Biochemist: The target is an EVE domain-containing protein from Chloroflexota, possibly just one domain of it: MPNTYWLINLKSEEYLKNSSNKRNQIFTNRDNKKVSRMLSGDMLIFYISDKNRFVGISEIRSDEAEELSNKNLSIKVKKINHLNINNSVDGDQIGPRLEYVKRWAPEKWRLAMVGSLHIISQNDYNLIDSSIKSHLN

The starting design is a 70-residue minibinder: MSPEAKRKGYEFFAKAKNMNEDQIVELLQSHGDDDDDATLLLLKRIGQMILLFQDRGESGPEEEAERMIN

Modelled complex:
Amino acid sequence: MPNTYWLINLKSEEYLKNSSNKRNQIFTNRDNKKVSRMLSGDMLIFYISDKNRFVGISEIRSDEAEELSNKNLSIKVKKINHLNINNSVDGDQIGPRLEYVKRWAPEKWRLAMVGSLHIISQNDYNLIDSSIKSHLN
Amino acid sequence: MSPEAKRKGYEFFAKAKNMNEDQIVELLQSHGDDDDDATLLLLKRIGQMILLFQDRGESGPEEEAERMIN
């Protein structure tokens, strides 16, 4: 089975709350249906909506999410590359080029990113991944 | 389209019609927590329409919102 490429849309506060957790990514329970479809080997791309930046990629490392006492969901991940938000990929540099946004007015591409979780193509994943890697140096 | 989705469309338009892009994105994010995918898509399309009318200096986004919701 080919891997699924997930894009998570977070505000910077939400992203930073999870940032110290090296092994788990936290989701709200409202995403339960989508999170339950995640499988080990899937990739998770991070878009930070209030800053309009692509900041990181994690790999999903379990086939089953754990429900926490506060009803949030926890899934095991491996952080692959995560940039500092202030030194990360500017959304306007790659967003309009994504296949995911092709049916949106290019000057309003950010509206396509609204919603907590999205499935994107491998081509879009590769574009974002390449851009993040170029910022590591 | 459900009567609830229509109501949300009208409420969103009324609130968003004078907002800029950053404000509209922020408002839409709050709806993303509560609304189903189809309703959220409608609101996102209304937001795009509002911003395009603003960019072009055109009148009449109310009539377009009505067509999109109905």

How does it sit on the target?

Structural biologist: Every structure and outcome here is predicted, and none comes from measurement. The binder docks with its second and third helices. From helix 2, Asp22 and Glu26 form salt bridges with the target's Arg110 and Lys11, while Leu28 and Gln29 lie against target Val114. From helix 3, Leu41, Lys44, Arg45 and Gln48 gather around target Trp104, and Leu51, Leu52 and Asp55 meet target Lys108.

Biochemist: Taking that design as the incumbent, the best so far, what happens on changing binder leucine 52 to proline?

Structural biologist: Predicted affinity decreases sharply. Leu52 rests against target Ala105, Glu107 and Lys108, and the variant has no reliable docked position. Proline lacks a backbone amide hydrogen, so it probably disrupts helix 3.

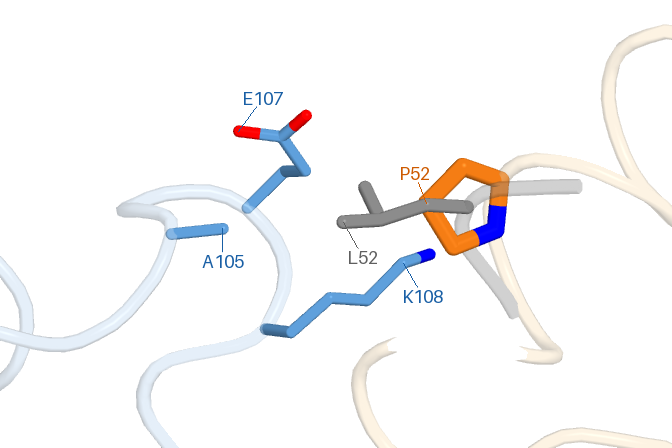
Leucine 52 (gray) to proline (orange), overlaid on the earlier pose, with target Ala105, Glu107 and Lys108 in blue. Only one of the repeated predictions is pictured each time, with dashes for its possible hydrogen bonds; the text follows the consensus of the predictions, so the two can differ.

Biochemist: What about glutamate 26 to tryptophan, in helix 2?

Structural biologist: That decreases predicted affinity. Tryptophan cannot reproduce the salt bridge to target Lys11, and the binder's placement becomes uncertain. A bulky aromatic ring may be ill suited to this polar spot.

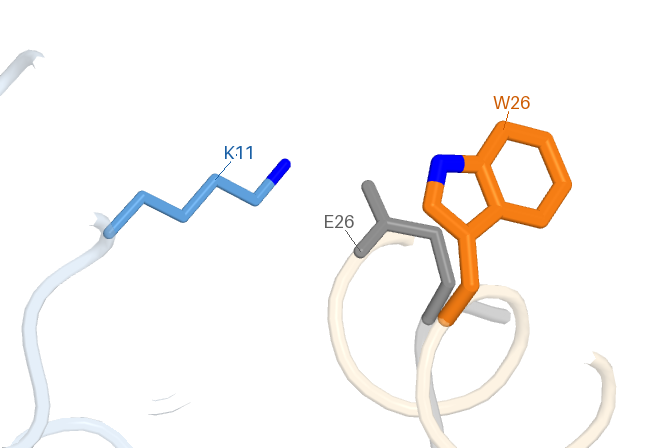
Glutamate 26 to tryptophan, beside target Lys11.

Biochemist: And leucine 51 to isoleucine, in helix 3?

Structural biologist: Affinity is predicted to decrease. Leu51 leans on target Lys108, whereas the variant cannot be placed with confidence. The two side chains are the same size, which suggests that shape matters here.

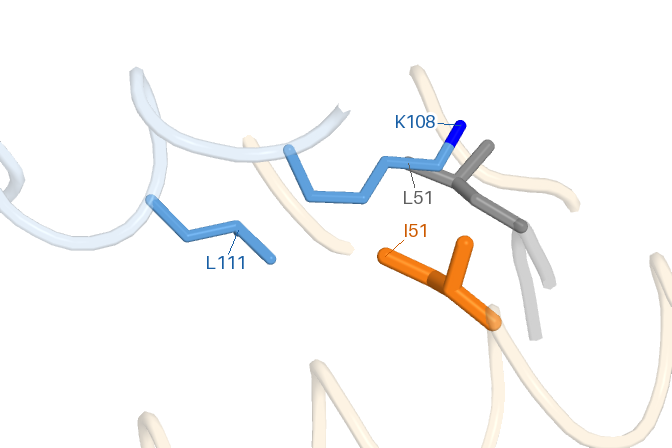
Leucine 51 to isoleucine, with target Lys108 and Leu111.

Biochemist: How does glycine 32 to serine fare, in helix 2?

Structural biologist: Predicted affinity increases, and this variant becomes the incumbent. Gly32 only grazes target Arg30, but Ser32 makes a backbone hydrogen bond to it, while binder Asp33 stops resting against that arginine. Serine is less flexible than glycine and may steady the backbone for this bond.

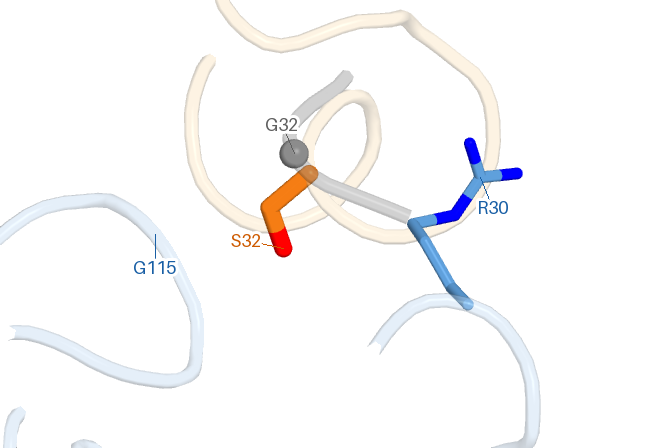
Glycine 32 to serine, near target Arg30 and Gly115.

Biochemist: With Ser32 carried forward, what does leucine 51 to phenylalanine do?

Structural biologist: It brings a large decrease in predicted affinity. Where leucine fits against target Lys108, phenylalanine yields no trustworthy complex. Its rigid ring may be too big for the space.

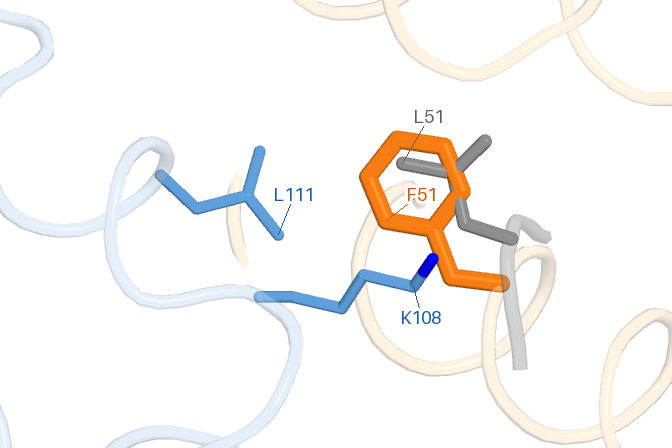
Leucine 51 to phenylalanine, with target Lys108 and Leu111.

Biochemist: What about lysine 44 to isoleucine, in helix 3?

Structural biologist: Predicted affinity decreases. Lys44 lies against target Trp104, Ala112 and Val114 and hydrogen-bonds to the backbone of Leu111, Ala112 and Val114. Isoleucine, shorter and without an amino group, keeps only the Trp104 contact. Binder Gln29 also loses its hydrogen bonds to target Asn9 and Ser49. Gains elsewhere, including a salt bridge from binder Glu21 to target Arg110, apparently fail to compensate.

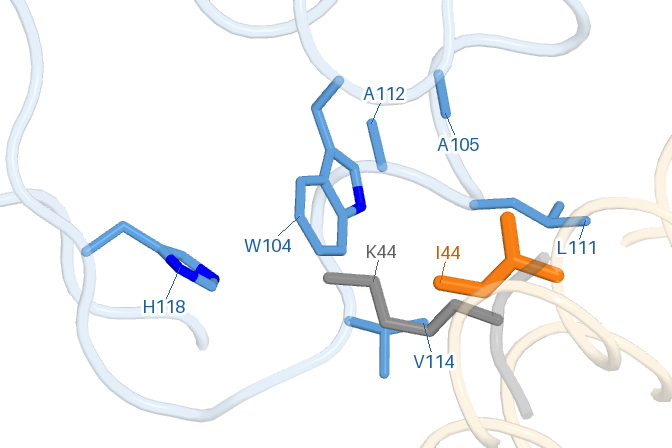
Lysine 44 to isoleucine, among target Trp104, Leu111, Ala112 and Val114.

Biochemist: And leucine 51 to valine?

Structural biologist: The predicted decrease in affinity is large, and no dependable docking emerges. Valine may be too short to replace leucine against target Lys108. Like isoleucine, it also branches next to the backbone, which helices tend to disfavor.

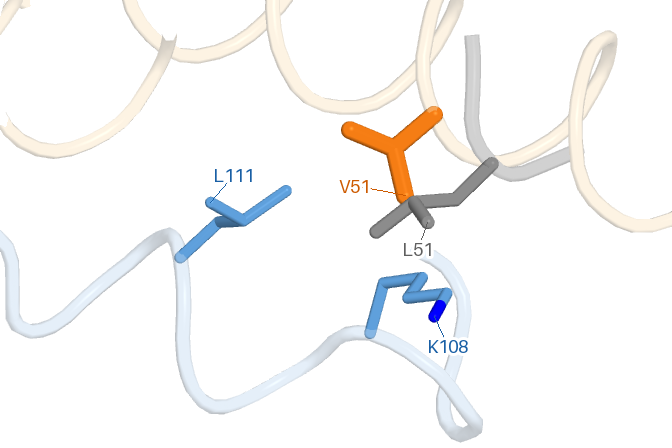
Leucine 51 to valine, with target Lys108 and Leu111.

Biochemist: What comes of lysine 44 to tryptophan?

Structural biologist: Modelled affinity decreases steeply, and the binding arrangement is left unresolved. A broad ring probably cannot follow lysine's slender path past target Trp104 to bond with the backbone of Leu111, Ala112 and Val114.

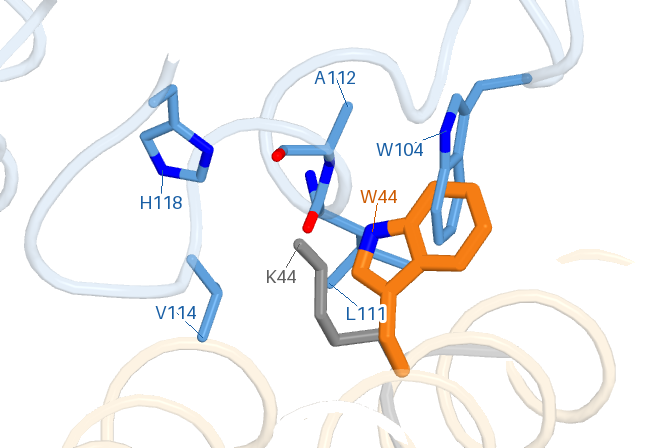
Lysine 44 to tryptophan, overlaid on the earlier pose, with target Trp104, Leu111, Ala112 and Val114.

Biochemist: How about glutamate 26 to isoleucine?

Structural biologist: This decreases predicted affinity. The salt bridge to target Lys11 goes, and isoleucine finds no lasting partner. Nearby, binder Gln29 loses its hold on target Asn9, Ser49 and Val114, so the cost may extend beyond the charge pair.

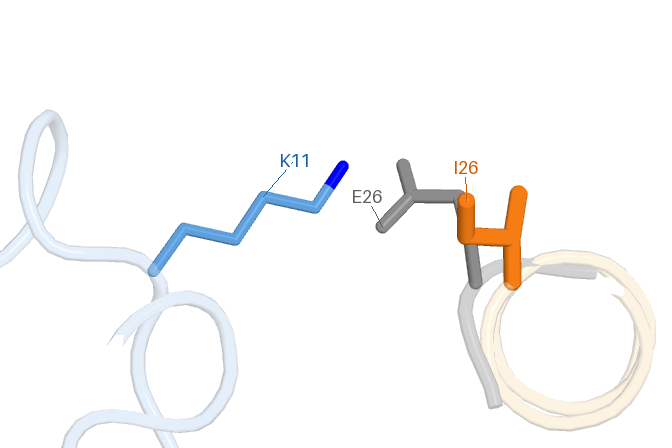
Glutamate 26 to isoleucine, beside target Lys11.

Biochemist: And aspartate 22 to tyrosine, in the same helix?

Structural biologist: Here predicted affinity decreases. Asp22 pairs with target Arg110, while the uncharged tyrosine makes no stable contact. Binder Asp33 settles back against target Arg30, but binder Gln29 loses its hydrogen bonds. The missing polar interactions plausibly account for the decrease.

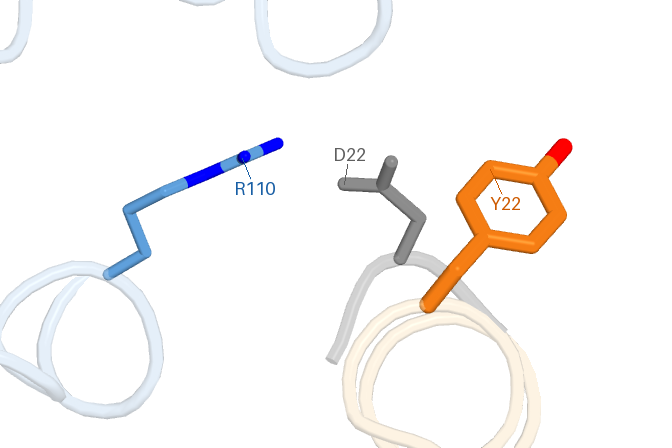
Aspartate 22 to tyrosine, beside target Arg110.

Biochemist: What does valine 25 to glutamate do, also in helix 2?

Structural biologist: A decrease in affinity is predicted. In the incumbent, Val25 sits against target Arg110, but glutamate merely brushes Arg110 and Val114. The salt bridges from binder Asp22 and Glu26 disappear, as does the bond from binder Gln29 to target Asn9. Another acid among those carboxylates may unsettle them by repulsion.

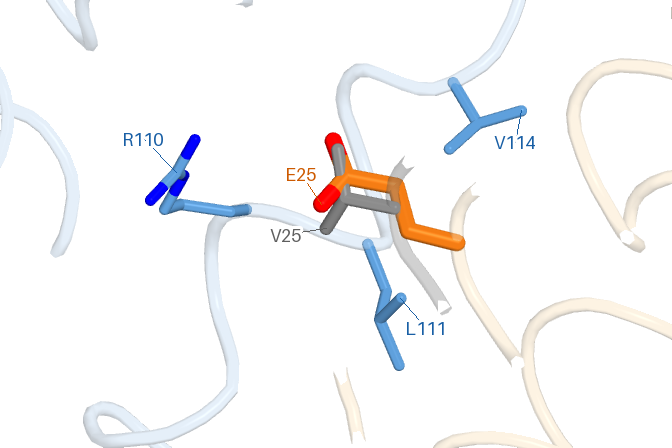
Valine 25 to glutamate, with target Arg110, Leu111 and Val114.

Biochemist: What about aspartate 35 to leucine, in the loop between these helices?

Structural biologist: Predicted affinity increases greatly, making this the incumbent. Asp35 has a backbone hydrogen bond to target Arg30, yet Leu35 has no persistent target contact. Binder Asp33 and Gln48 gain packing against target Arg30 and Ala105, respectively. Meanwhile binder Gln29, Leu40 and Lys44 lose their respective links to target Ser49, Val114 and Leu111. This mixed exchange does not explain so large a gain.

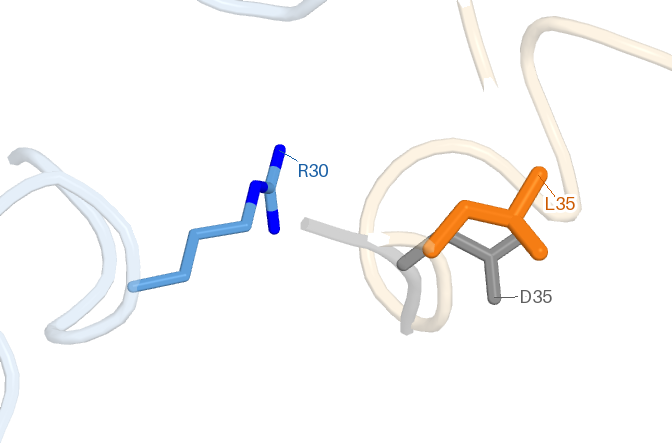
Aspartate 35 to leucine, with target Arg30.

Biochemist: With Ser32 and Leu35 in place, how does leucine 41 to tyrosine fare?

Structural biologist: Predicted affinity is essentially unchanged, so the incumbent stays. Either side chain reaches from helix 3 to target Trp104, and the aromatic ring seems to add nothing to leucine's nonpolar contact.

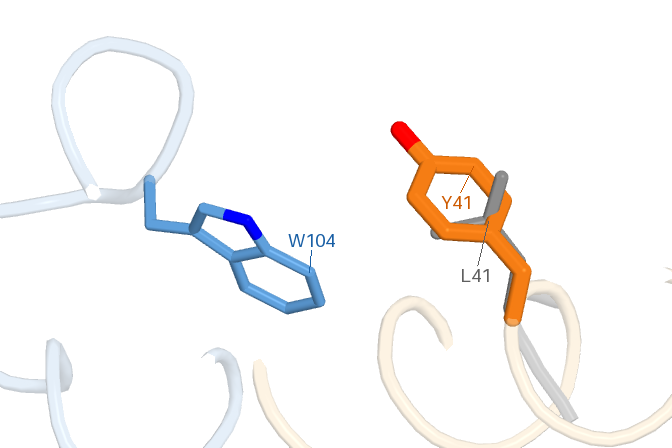
Leucine 41 to tyrosine, beside target Trp104.

Biochemist: And glutamine 29 to threonine, in helix 2?

Structural biologist: That change decreases predicted affinity. Gln29 hydrogen-bonds to target Asn9 and the backbone of Gly115, whereas threonine only skims target Lys11 and Val114. Although polar, it is probably too short to reach glutamine's partners.

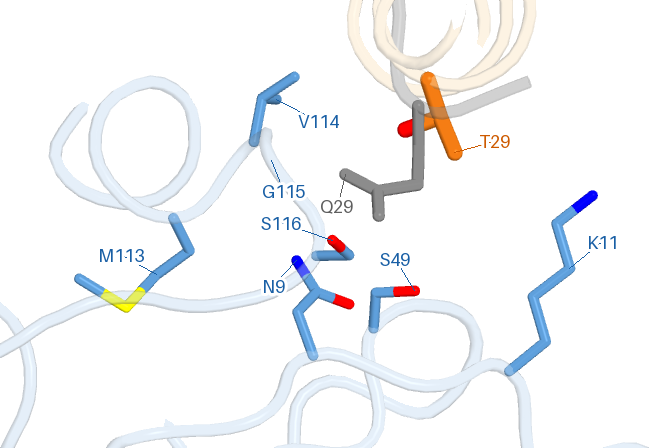
Glutamine 29 to threonine, among target Asn9, Lys11, Val114 and Gly115.

Biochemist: What happens with glutamate 21 to leucine, in that helix?

Structural biologist: Affinity is predicted to increase, and the variant takes over as incumbent. Glu21 has only glancing contact with target Glu107, Lys108, Arg110 and Leu111. Leucine nestles against Leu111, a hydrophobic pairing that likely helps, and binder Lys44 regains its bond to that residue's backbone. In exchange, binder Gln48 and Leu52 lose packing against target Ala105, Leu52 also leaves target Glu107, and binder Asp55 comes close to that like-charged glutamate.

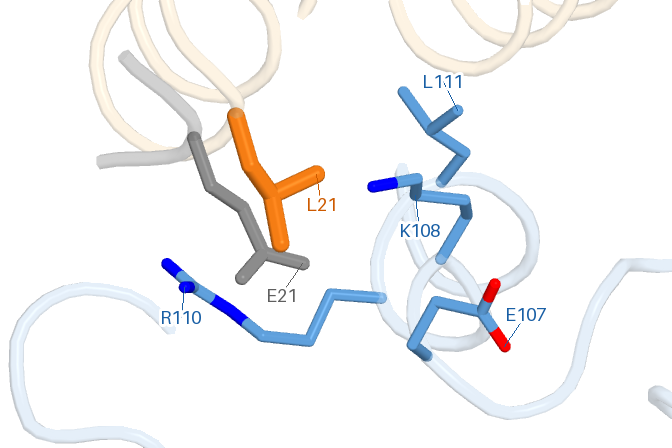
Glutamate 21 to leucine, with target Glu107, Lys108, Arg110 and Leu111.

Biochemist: Keeping Leu21 too, what about arginine 45 to phenylalanine, in helix 3?

Structural biologist: Predicted affinity holds about level, and the incumbent remains. Arg45 lies against target Trp104 and hydrogen-bonds to the backbone of Arg103. Phenylalanine presses against both residues, so added packing may offset the lost bond.

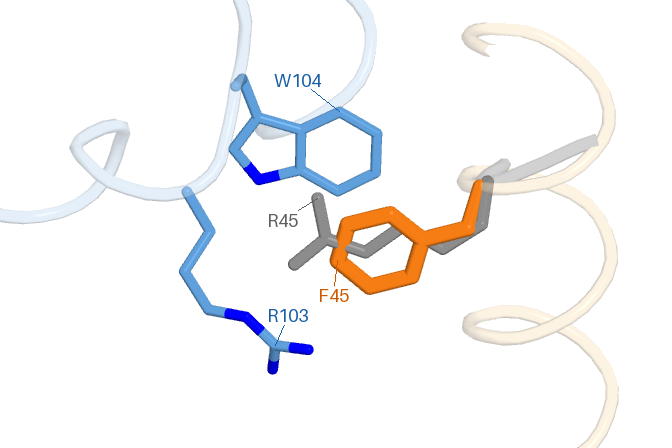
Arginine 45 to phenylalanine, beside target Arg103 and Trp104.

Biochemist: And glutamate 26 to arginine?

Structural biologist: There is no appreciable change in predicted affinity, so Glu26 stays. Arginine gives up the salt bridge to target Lys11 and forms no steady replacement, suggesting that the bridge is dispensable. This position may simply prefer a flexible, hydrophilic side chain to tryptophan or isoleucine, though those variants come from earlier incumbents.

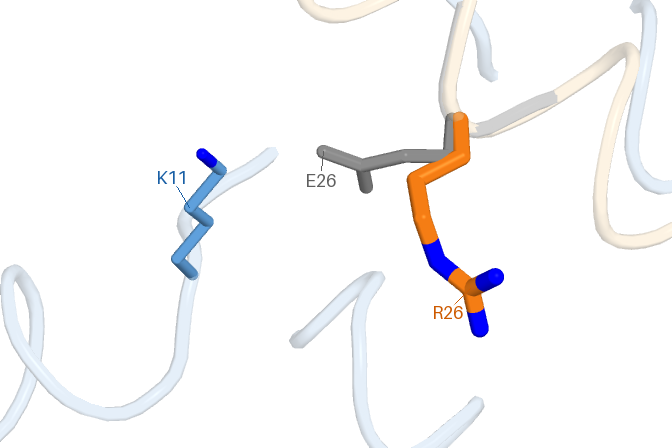
Glutamate 26 to arginine, beside target Lys11.

Biochemist: Which design is best overall?

Structural biologist: The one combining glycine 32 to serine, aspartate 35 to leucine and glutamate 21 to leucine. Its predicted affinity is far above the start's, and its interface is modelled with confidence.

Its sequence is: MSPEAKRKGYEFFAKAKNMNLDQIVELLQSHSDDLDDATLLLLKRIGQMILLFQDRGESGPEEEAERMIN

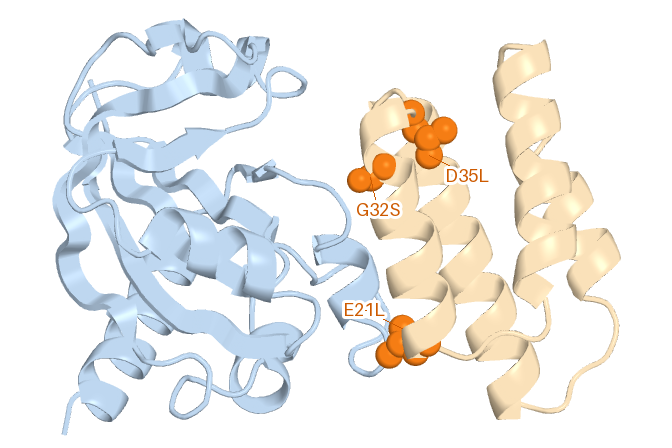
The final complex, with the target pale blue, the binder pale orange and the side chains that differ from the start as orange spheres.

Biochemist: So what does this target want from a binder?

Structural biologist: The predictions favor two helices covering the target from Arg103 to Gly115, with long polar side chains reaching its backbone. On the binder, that means lysine at 44, bonding to target Leu111, Ala112 and Val114, and glutamine at 29, bonding to target Asn9 and Gly115. Around them, the predictions favor leucine at 51 against target Lys108, leucine at 21 against target Leu111, and aspartate at 22 with valine at 25 against target Arg110. Serine is preferred to glycine at 32, and leucine to aspartate at 35, the latter for reasons the contacts leave open.

There is latitude beside target Trp104, where binder position 41 accepts tyrosine and 45 accepts phenylalanine, and position 26 tolerates either charge. The predictions argue against proline at 52, isoleucine, valine or phenylalanine at 51, hydrophobic replacements at 44 or 26, tyrosine at 22, an extra acid at 25 and the shorter threonine at 29.